The target was an HTH hxlR-type domain-containing protein from Nitrososphaerota. Its binding site spanned helices, strands and loops, with exposed nonpolar patches lying among asparagines and positively charged side chains.

Target sequence: METDPTKPKDFMKNCPIDNTFKIIGKKFTIHIIRNMAMFGQTRFNQMIGSIEDVNPKTLSARLKEMEKSGLITRKVYDEAPIRVEYNLTKKGKDLQGILDQMAAFSMKHDPKKIFKDGKPHTYKQVFKKPVALLN

The starting design, a helical minibinder of 73 residues: MKLTKAEWAERIGQIIDEIVVLRQRKEEAGREEEADRFNDELNEIHAKLKSGSASDAQIFRELEELRRRILAS

Here is the predicted structure of the unmutated complex.
Amino acid sequence: METDPTKPKDFMKNCPIDNTFKIIGKKFTIHIIRNMAMFGQTRFNQMIGSIEDVNPKTLSARLKEMEKSGLITRKVYDEAPIRVEYNLTKKGKDLQGILDQMAAFSMKHDPKKIFKDGKPHTYKQVFKKPVALLN
Amino acid sequence: MKLTKAEWAERIGQIIDEIVVLRQRKEEAGREEEADRFNDELNEIHAKLKSGSASDAQIFRELEELRRRILAS
Repeated sequence: METDPTKPKDFMKNCPIDNTFKIIGKKFTIHIIRNMAMFGQTRFNQMIGSIEDVNPKTLSARLKEMEKSGLITRKVYDEAPIRVEYNLTKKGKDLQGILDQMAAFSMKHDPKKIFKDGKPHTYKQVFKKPVALLN
Repeated sequence: MKLTKAEWAERIGQIIDEIVVLRQRKEEAGREEEADRFNDELNEIHAKLKSGSASDAQIFRELEELRRRILAS
């Protein structure tokens, strides 16, 4: 019995959606990525101050898990005072398209929660650029 | 003298960043239980900051004391 790459179930060892969920599915992980990718945040204090309801212990744990998963790097600058920066890897940056599609979903299906006029809008209409694609 | 709100925010943010690094170094050295206790203390101080139950100066002093204890441990 041979695997056939044109028949995904026969070719794949694991569900790719499930794999990605295990990486980004914990509380706050996607918000950290959003803030790093869209708002340019690189410091712990920026994230702790802007991500609603996260505490330092939870944020520390999430950042450690994200680093272990290859989504971010941590760089310590031996300065006075000591400084640390977290930066998205290429793998982490590639999650931008998922963020864009999450936004697009809500803009289409839950417009009354998202927009003051309560009407559906597309991602392109709002941001004047297409949803990011992996390539 | 008296710092502005923005100046306090910057100083508090910088010392939080430093505490996070120092705690992580204790973890990397195999002192996970101690590092976890420091993390709990940081959570308590942060909760006071978020709620506004203590002044910025009080928060900064508590963070300075926590940093000193981590460095001395």

Every structure and binding outcome described here was predicted by computation, and none was measured.

The binder's first helix ran from target F44 and N45 across a nonpolar patch formed by target V76, I82 and V84. Its second helix lay against target N55, P56 and K57. Each step made one or more swaps in the working design, the best binder up to that point, and was judged against it. Swaps always refer to the binder, and target residues are labelled as such.

## Step 1: E18F/E28D/L42F

In the starting binder, E18 rested against target I82, E28 formed a salt bridge with target R74, and L42 touched target P56. Swapping all three was predicted to weaken binding greatly, and the starting design was retained. No reliable bound arrangement emerged, so there were no new contacts to inspect. A shorter aspartate might have struggled to reach the arginine, but either phenylalanine could also have contributed.

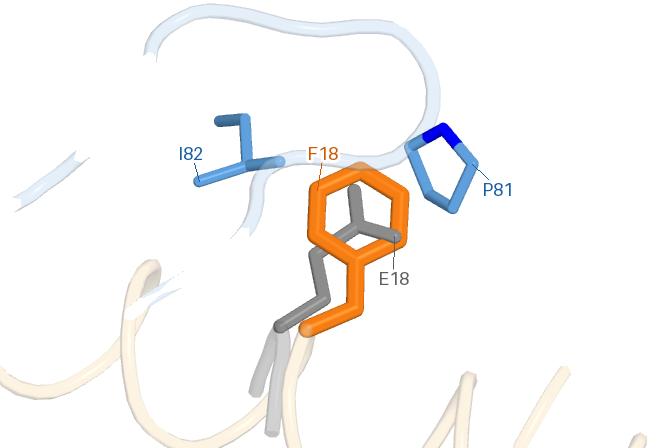
E18F near target P81 and I82, with the old side chain in gray, the new one in orange and target residues in blue. Only one of the repeated predictions is pictured each time, with dashes for its possible hydrogen bonds; the text counts only contacts that most of the models share.

## Step 2: F60Y

Binder F60, on the third helix, had no lasting contact with the target. Adding a hydroxyl through F60Y left predicted binding about the same, and the swap was dropped. The tyrosine also stayed out of the interface, which probably explains the indifference, although binder R25 gained a salt bridge with target D78.

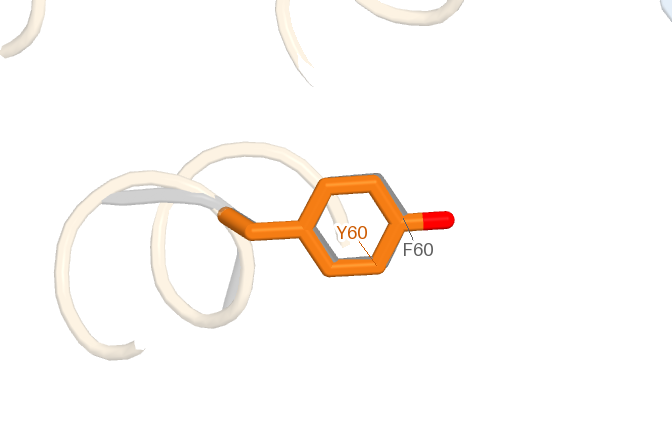
F60Y, with no target residue near enough to be drawn.

## Step 3: E41D/L42F/Q58E

Of these binder residues, only L42 steadily touched the target, at P56. E41 sat beside it on the second helix, and Q58 on the third. The variant outperformed the starting design in silico and became the working design.

F42 still lay against target P56, while binder E27 lost its salt bridge to target K64 and binder N43 its hydrogen bond to target N55. Aromatic rings often sit well against proline, but the contacts did not explain the gain or single out one swap.

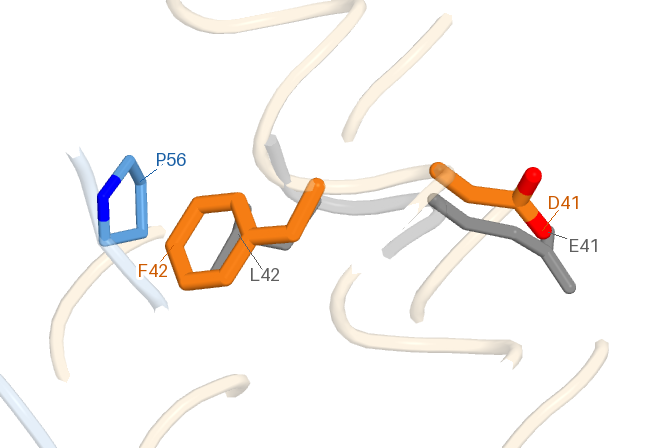
L42F and E41D, shown with target P56.

## Step 4: K2N/Q14I

Binder K2 lay in a loop without a steady target partner, while Q14, on the first helix, touched target P81. The pair of swaps was predicted to strengthen binding, and both were carried forward.

I14 kept the proline contact. Binder E27 regained its bridge to target K64, but binder D17 lost one to target R43, and binder R23 lost a hydrogen bond to target S60. Nonpolar isoleucine plausibly suited the proline ring better than glutamine, though its effect was not separated from that of K2N.

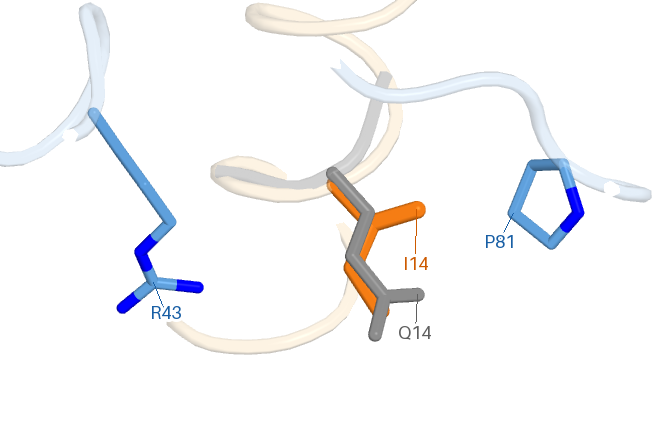
Q14I beside target R43 and P81.

## Step 5: G13H/N39W/F42V

Binder G13 made a backbone hydrogen bond to target N45, N39 leaned on target K57, and F42 now touched both target F44 and P56. This combination was predicted to diminish binding sharply and was discarded.

H13 kept the backbone bond and pressed against target N45, which binder I16 no longer touched. W39 spread over target P56, K57 and S60, while V42 reached only the proline. Crowding at 13 or 39, or reduced coverage at 42, may have outweighed the added contacts.

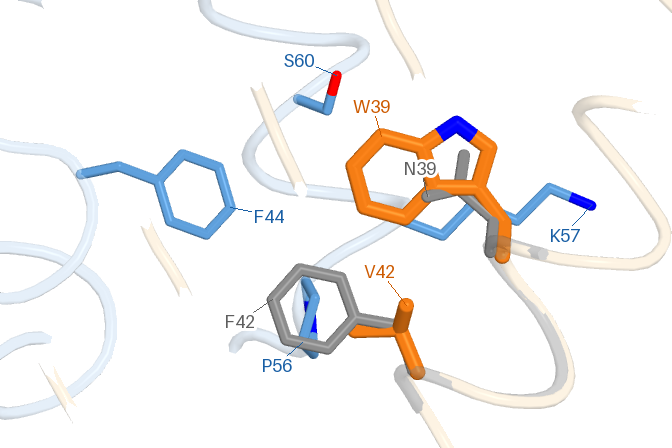
N39W and F42V among target F44, P56, K57 and S60.

## Step 6: G13L/F42I

These swaps again replaced binder G13, bonded to target N45, and F42, against target F44 and P56. The variant underperformed the working design by a wide margin in silico.

L13 kept the backbone bond and leaned on target N45, binder I16 again lost that contact, and I42 touched only target P56. The resemblance to step 5 suggests a cost from bulk at 13, or from a β-branched residue at 42, a shape that helices tend to disfavor.

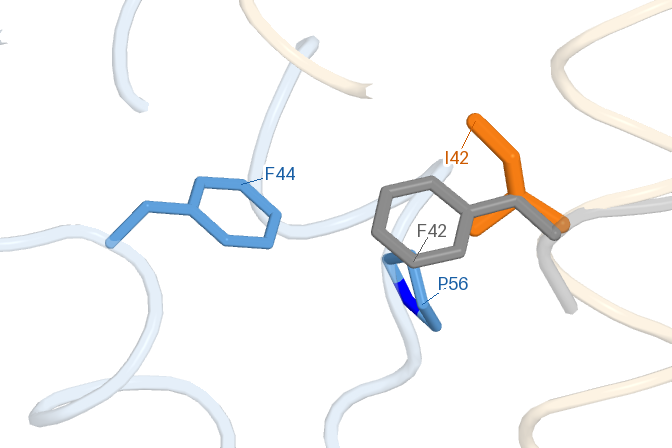
F42I with target F44 and P56.

## Step 7: N43A

Binder N43, on the second helix, nestled against target N55 and hydrogen-bonded to the backbone of target K57. Trimming it to alanine was predicted to weaken binding severely, so asparagine stayed.

A43 touched target P56 but made neither original contact, and gains along the first helix did not compensate. Because this swap came alone, it pointed to the asparagine's amide as a likely anchor: a methyl group cannot replace its hydrogen bond.

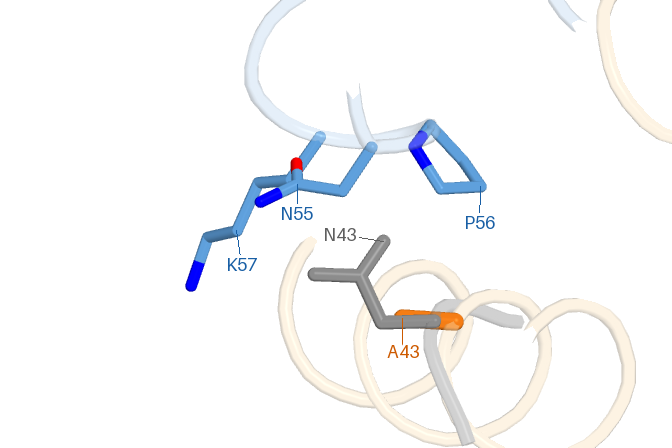
N43A next to target N55, P56 and K57.

## Step 8: R25A/F42Y/N43L

Binder R25 grazed target V76, D78 and I82, F42 covered target F44 and P56, and N43 engaged target N55 and the K57 backbone. In silico, the triple swap greatly underperformed the working design. The binder could not be placed with confidence. Losing the amide at 43 would fit step 7, although the other swaps may have added to the damage.

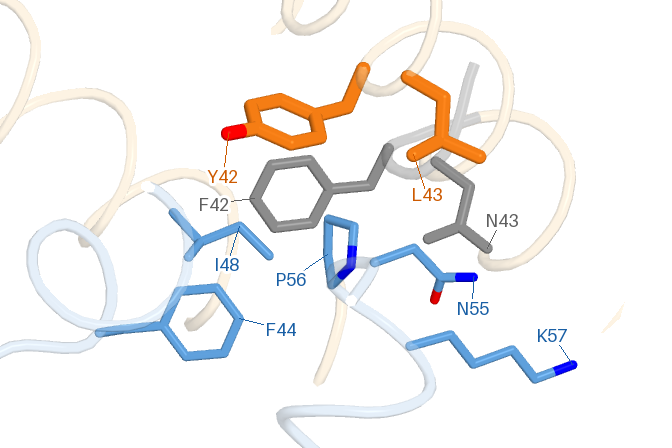
N43L and F42Y with target F44, I48, N55, P56 and K57.

## Step 9: E18T/N43S

Binder E18 lay against target I82, and N43 held target N55 and the K57 backbone. Giving both positions small hydroxyl side chains was predicted to diminish binding, and neither swap was kept.

T18 preserved its contact and added a hydrogen bond to the backbone of target I82, but S43 only brushed target N55, P56 and K57. Serine was probably too short to stand in for asparagine. The loss was milder than with N43A, which either swap could explain.

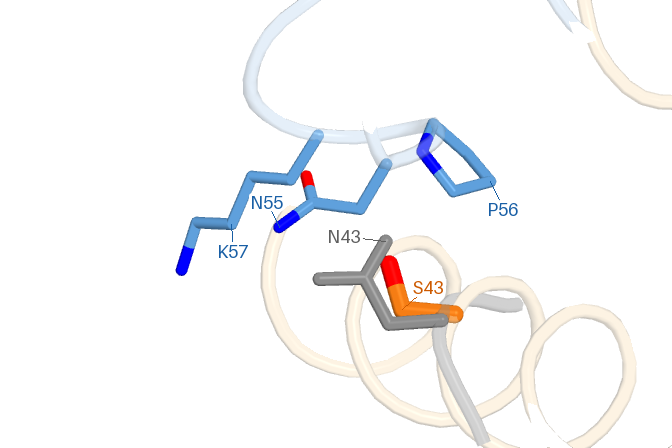
N43S near target N55, P56 and K57.

## Step 10: I14Q/N43Q

Glutamine replaced both binder I14, which touched target P81, and N43, the partner of target N55 and K57. The change was predicted to weaken binding greatly and was set aside.

Q14 had no steady target contact, whereas Q43 kept the bond to the target K57 backbone and touched target N55 and P56. That bond alone was therefore not enough. The lost contact at 14, an awkward fit of the longer amide at 43, or both may have been responsible.

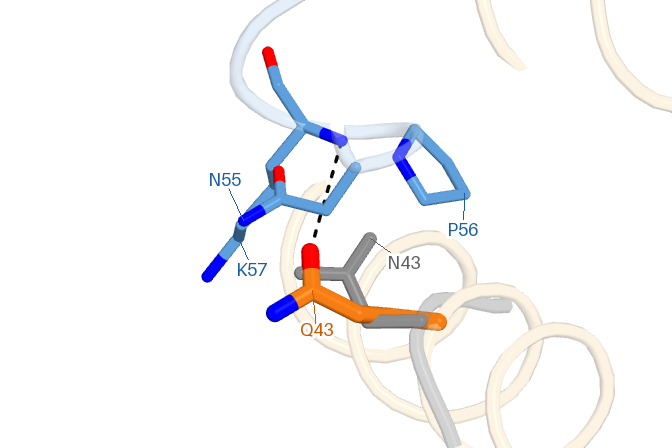
N43Q alongside target N55, P56 and K57.

## Step 11: D17N/E18A/N39R

Binder D17 hydrogen-bonded to both the backbone and side chain of target N45, while E18 touched target I82 and N39 touched target K57. The variant heavily underperformed the working design in silico and yielded no dependable model of the complex. Together the swaps removed two negative charges and added a positive one, which would plausibly disfavor a site rich in lysine and arginine.

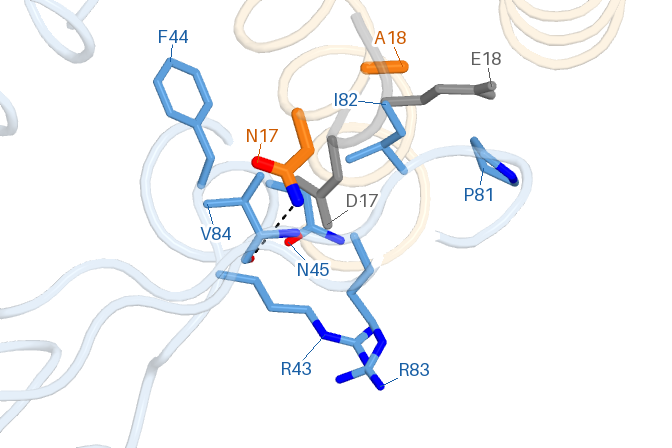
D17N and E18A with nearby target residues, including R43, F44, N45 and I82.

## Step 12: N39G

Binder N39 rested against target K57 from the second helix. Removing its side chain was predicted to boost binding, and N39G joined the working design.

G39 only skimmed the lysine, and binder N43, one helical turn away, recovered its hydrogen bond to target N55. Glycine usually destabilizes a helix, but here the extra room may have let the neighboring asparagine settle into a better position.

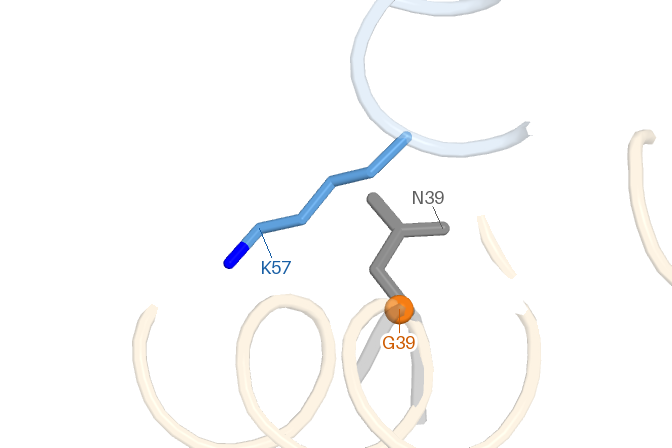
N39G beside target K57.

## Step 13: F42L

Binder F42, by now touching only target P56, was returned to the original leucine. Predicted binding was essentially unchanged, so phenylalanine remained. L42 made the same proline contact, with small rearrangements elsewhere. Either nonpolar side chain seemed adequate in this setting, a further reason not to credit step 3 to L42F alone.

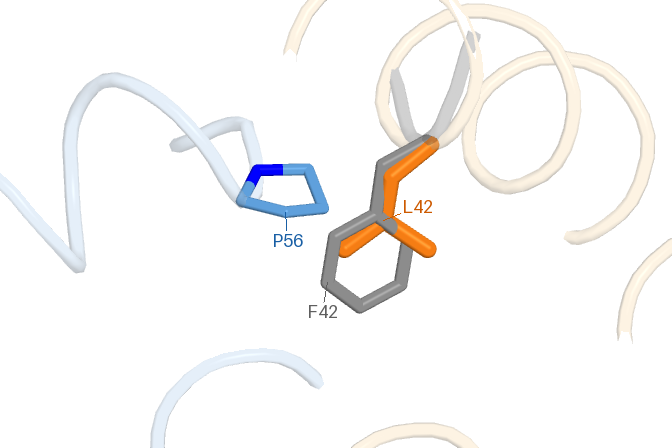
F42L against target P56.

## Step 14: G13A

This swap added a methyl group to binder G13, whose backbone bonded to target N45. The variant performed on a par with the working design in silico and was not adopted.

A13 touched target N45 without the hydrogen bond, and binder E27 lost its bridge to target K64. A small side chain appeared to fit here. Whether histidine or leucine would fit remained uncertain, since both had come with other swaps.

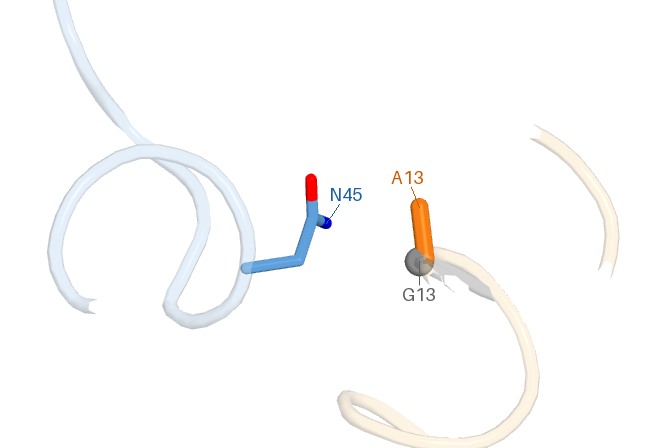
G13A next to target N45.

## Step 15: E18F/Q24N/E28L

Along the binder's first helix, E18 contacted target P81 and I82, Q24 lightly touched target R74, and E28 formed a salt bridge with that arginine. The swaps were predicted to diminish binding drastically and were rejected.

No trustworthy placement was found. As in step 1, E18F came with a change at 28, so the bulky ring and the loss of glutamate beside the arginine could not be told apart as causes.

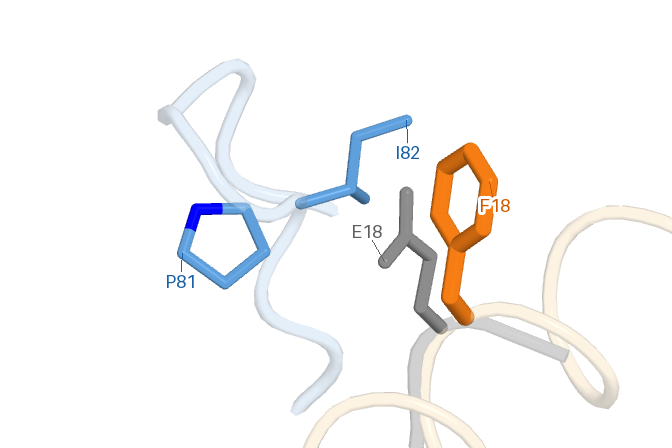
E18F shown with target P81 and I82.

## Step 16: H46F

Binder H46, on the second helix, sat against target I48 and P56. Phenylalanine made no appreciable difference to predicted binding, and histidine was retained. F46 touched the same residues, suggesting that this nonpolar patch made use of a flat ring more than of histidine's polar atoms.

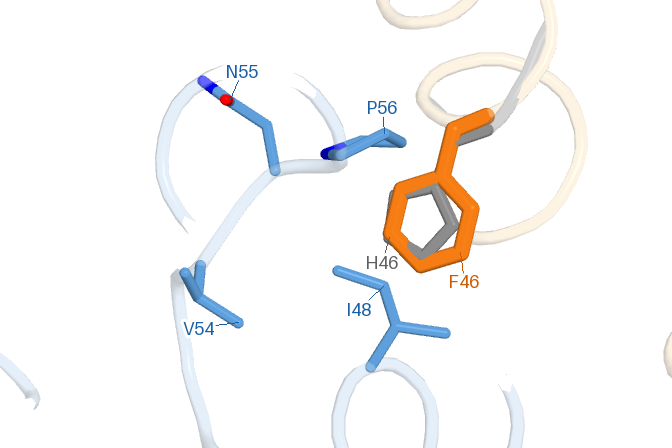
H46F among target I48, V54, N55 and P56.

## Step 17: D17Y

Binder D17 lay against target N45, hydrogen-bonded to its backbone and side chain. Tyrosine in its place was predicted to weaken binding profoundly, and the working design stood.

The complex could not be modelled reliably. A compact carboxylate can accept hydrogen bonds from closely spaced donors, and a long aromatic side chain probably could neither reproduce that geometry nor fit the space.

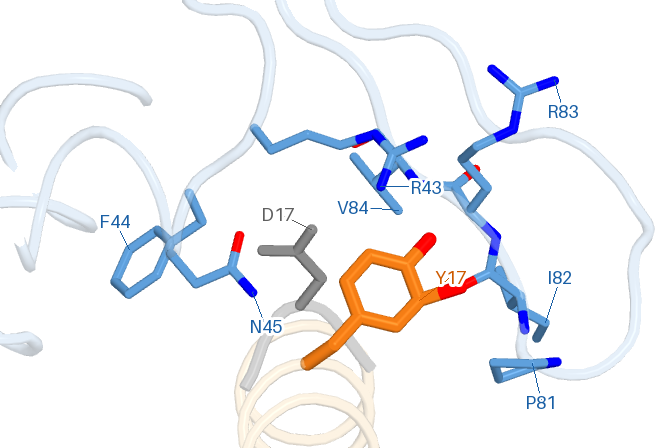
D17Y with surrounding target residues, including R43, F44 and N45.

## Step 18: V21E/Q24E

Binder V21 sat on target V76, I82 and V84, while Q24 just reached target R74. Swapping both for glutamate left predicted binding roughly level, and the pair was not carried forward.

E21 kept the nonpolar contacts and formed a salt bridge with target R74, and E24 formed one with target K64. Binder E28, however, lost its own bridge to the arginine. Exchanging partners, together with the cost of partly burying a charge, may have cancelled any benefit.

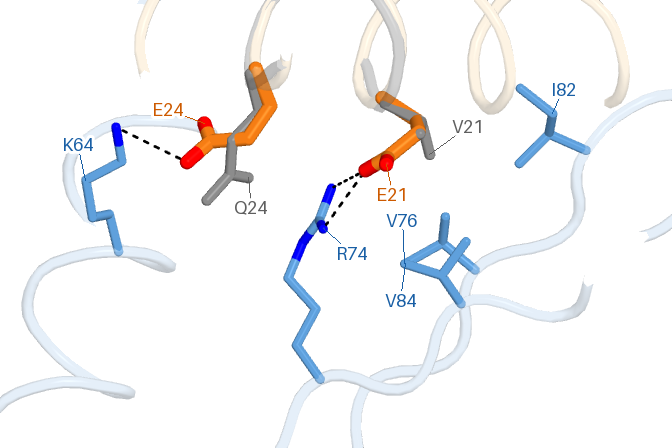
V21E and Q24E with target K64, R74, V76, I82 and V84.

## The final design

The best design overall was the one reached in step 12, carrying K2N/Q14I/N39G/E41D/L42F/Q58E. It far outperformed the starting design in silico, and its interface was predicted with confidence.

Final sequence: MNLTKAEWAERIGIIIDEIVVLRQRKEEAGREEEADRFGDDFNEIHAKLKSGSASDAEIFRELEELRRRILAS

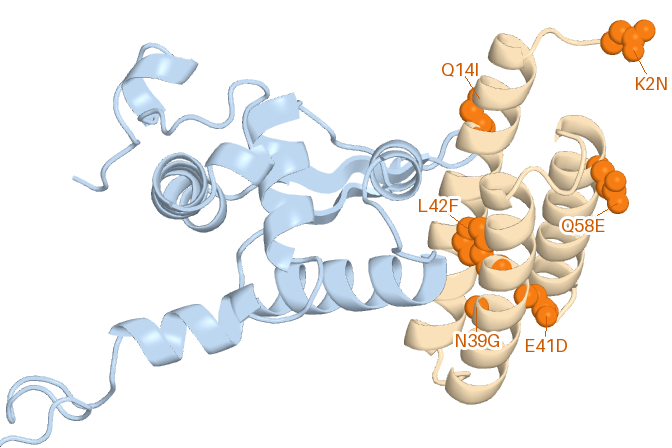
The whole final complex, with the target in pale blue, the binder in pale orange and side chains that differ from the start as orange spheres.

## What this target wants

The predictions favored two compact polar anchors on the binder: aspartate at 17 for target N45, and asparagine at 43 for target N55 and the K57 backbone. Near them they favored small residues, with glycine at 39 and glycine or alanine at 13.

Nonpolar contacts surrounded these anchors. Binder I14 met target P81, binder I16 and V20 met target F44, and binder V21 covered target V76, I82 and V84. Around target P56, phenylalanine or leucine served at binder position 42, and histidine or phenylalanine at 46. Acidic binder residues matched the site's positive charges, pairing E27 with target K64, E28 with target R74, and D36 and D40 with target K57.

The clearest swaps to avoid were D17Y and N43A, and every other variant that altered either anchor also lost predicted binding. With less certainty about the individual cause, the predictions disfavored combinations that put bulk at 13 with β-branching at 42, a large residue at 39, or phenylalanine at 18 with a replacement for E28.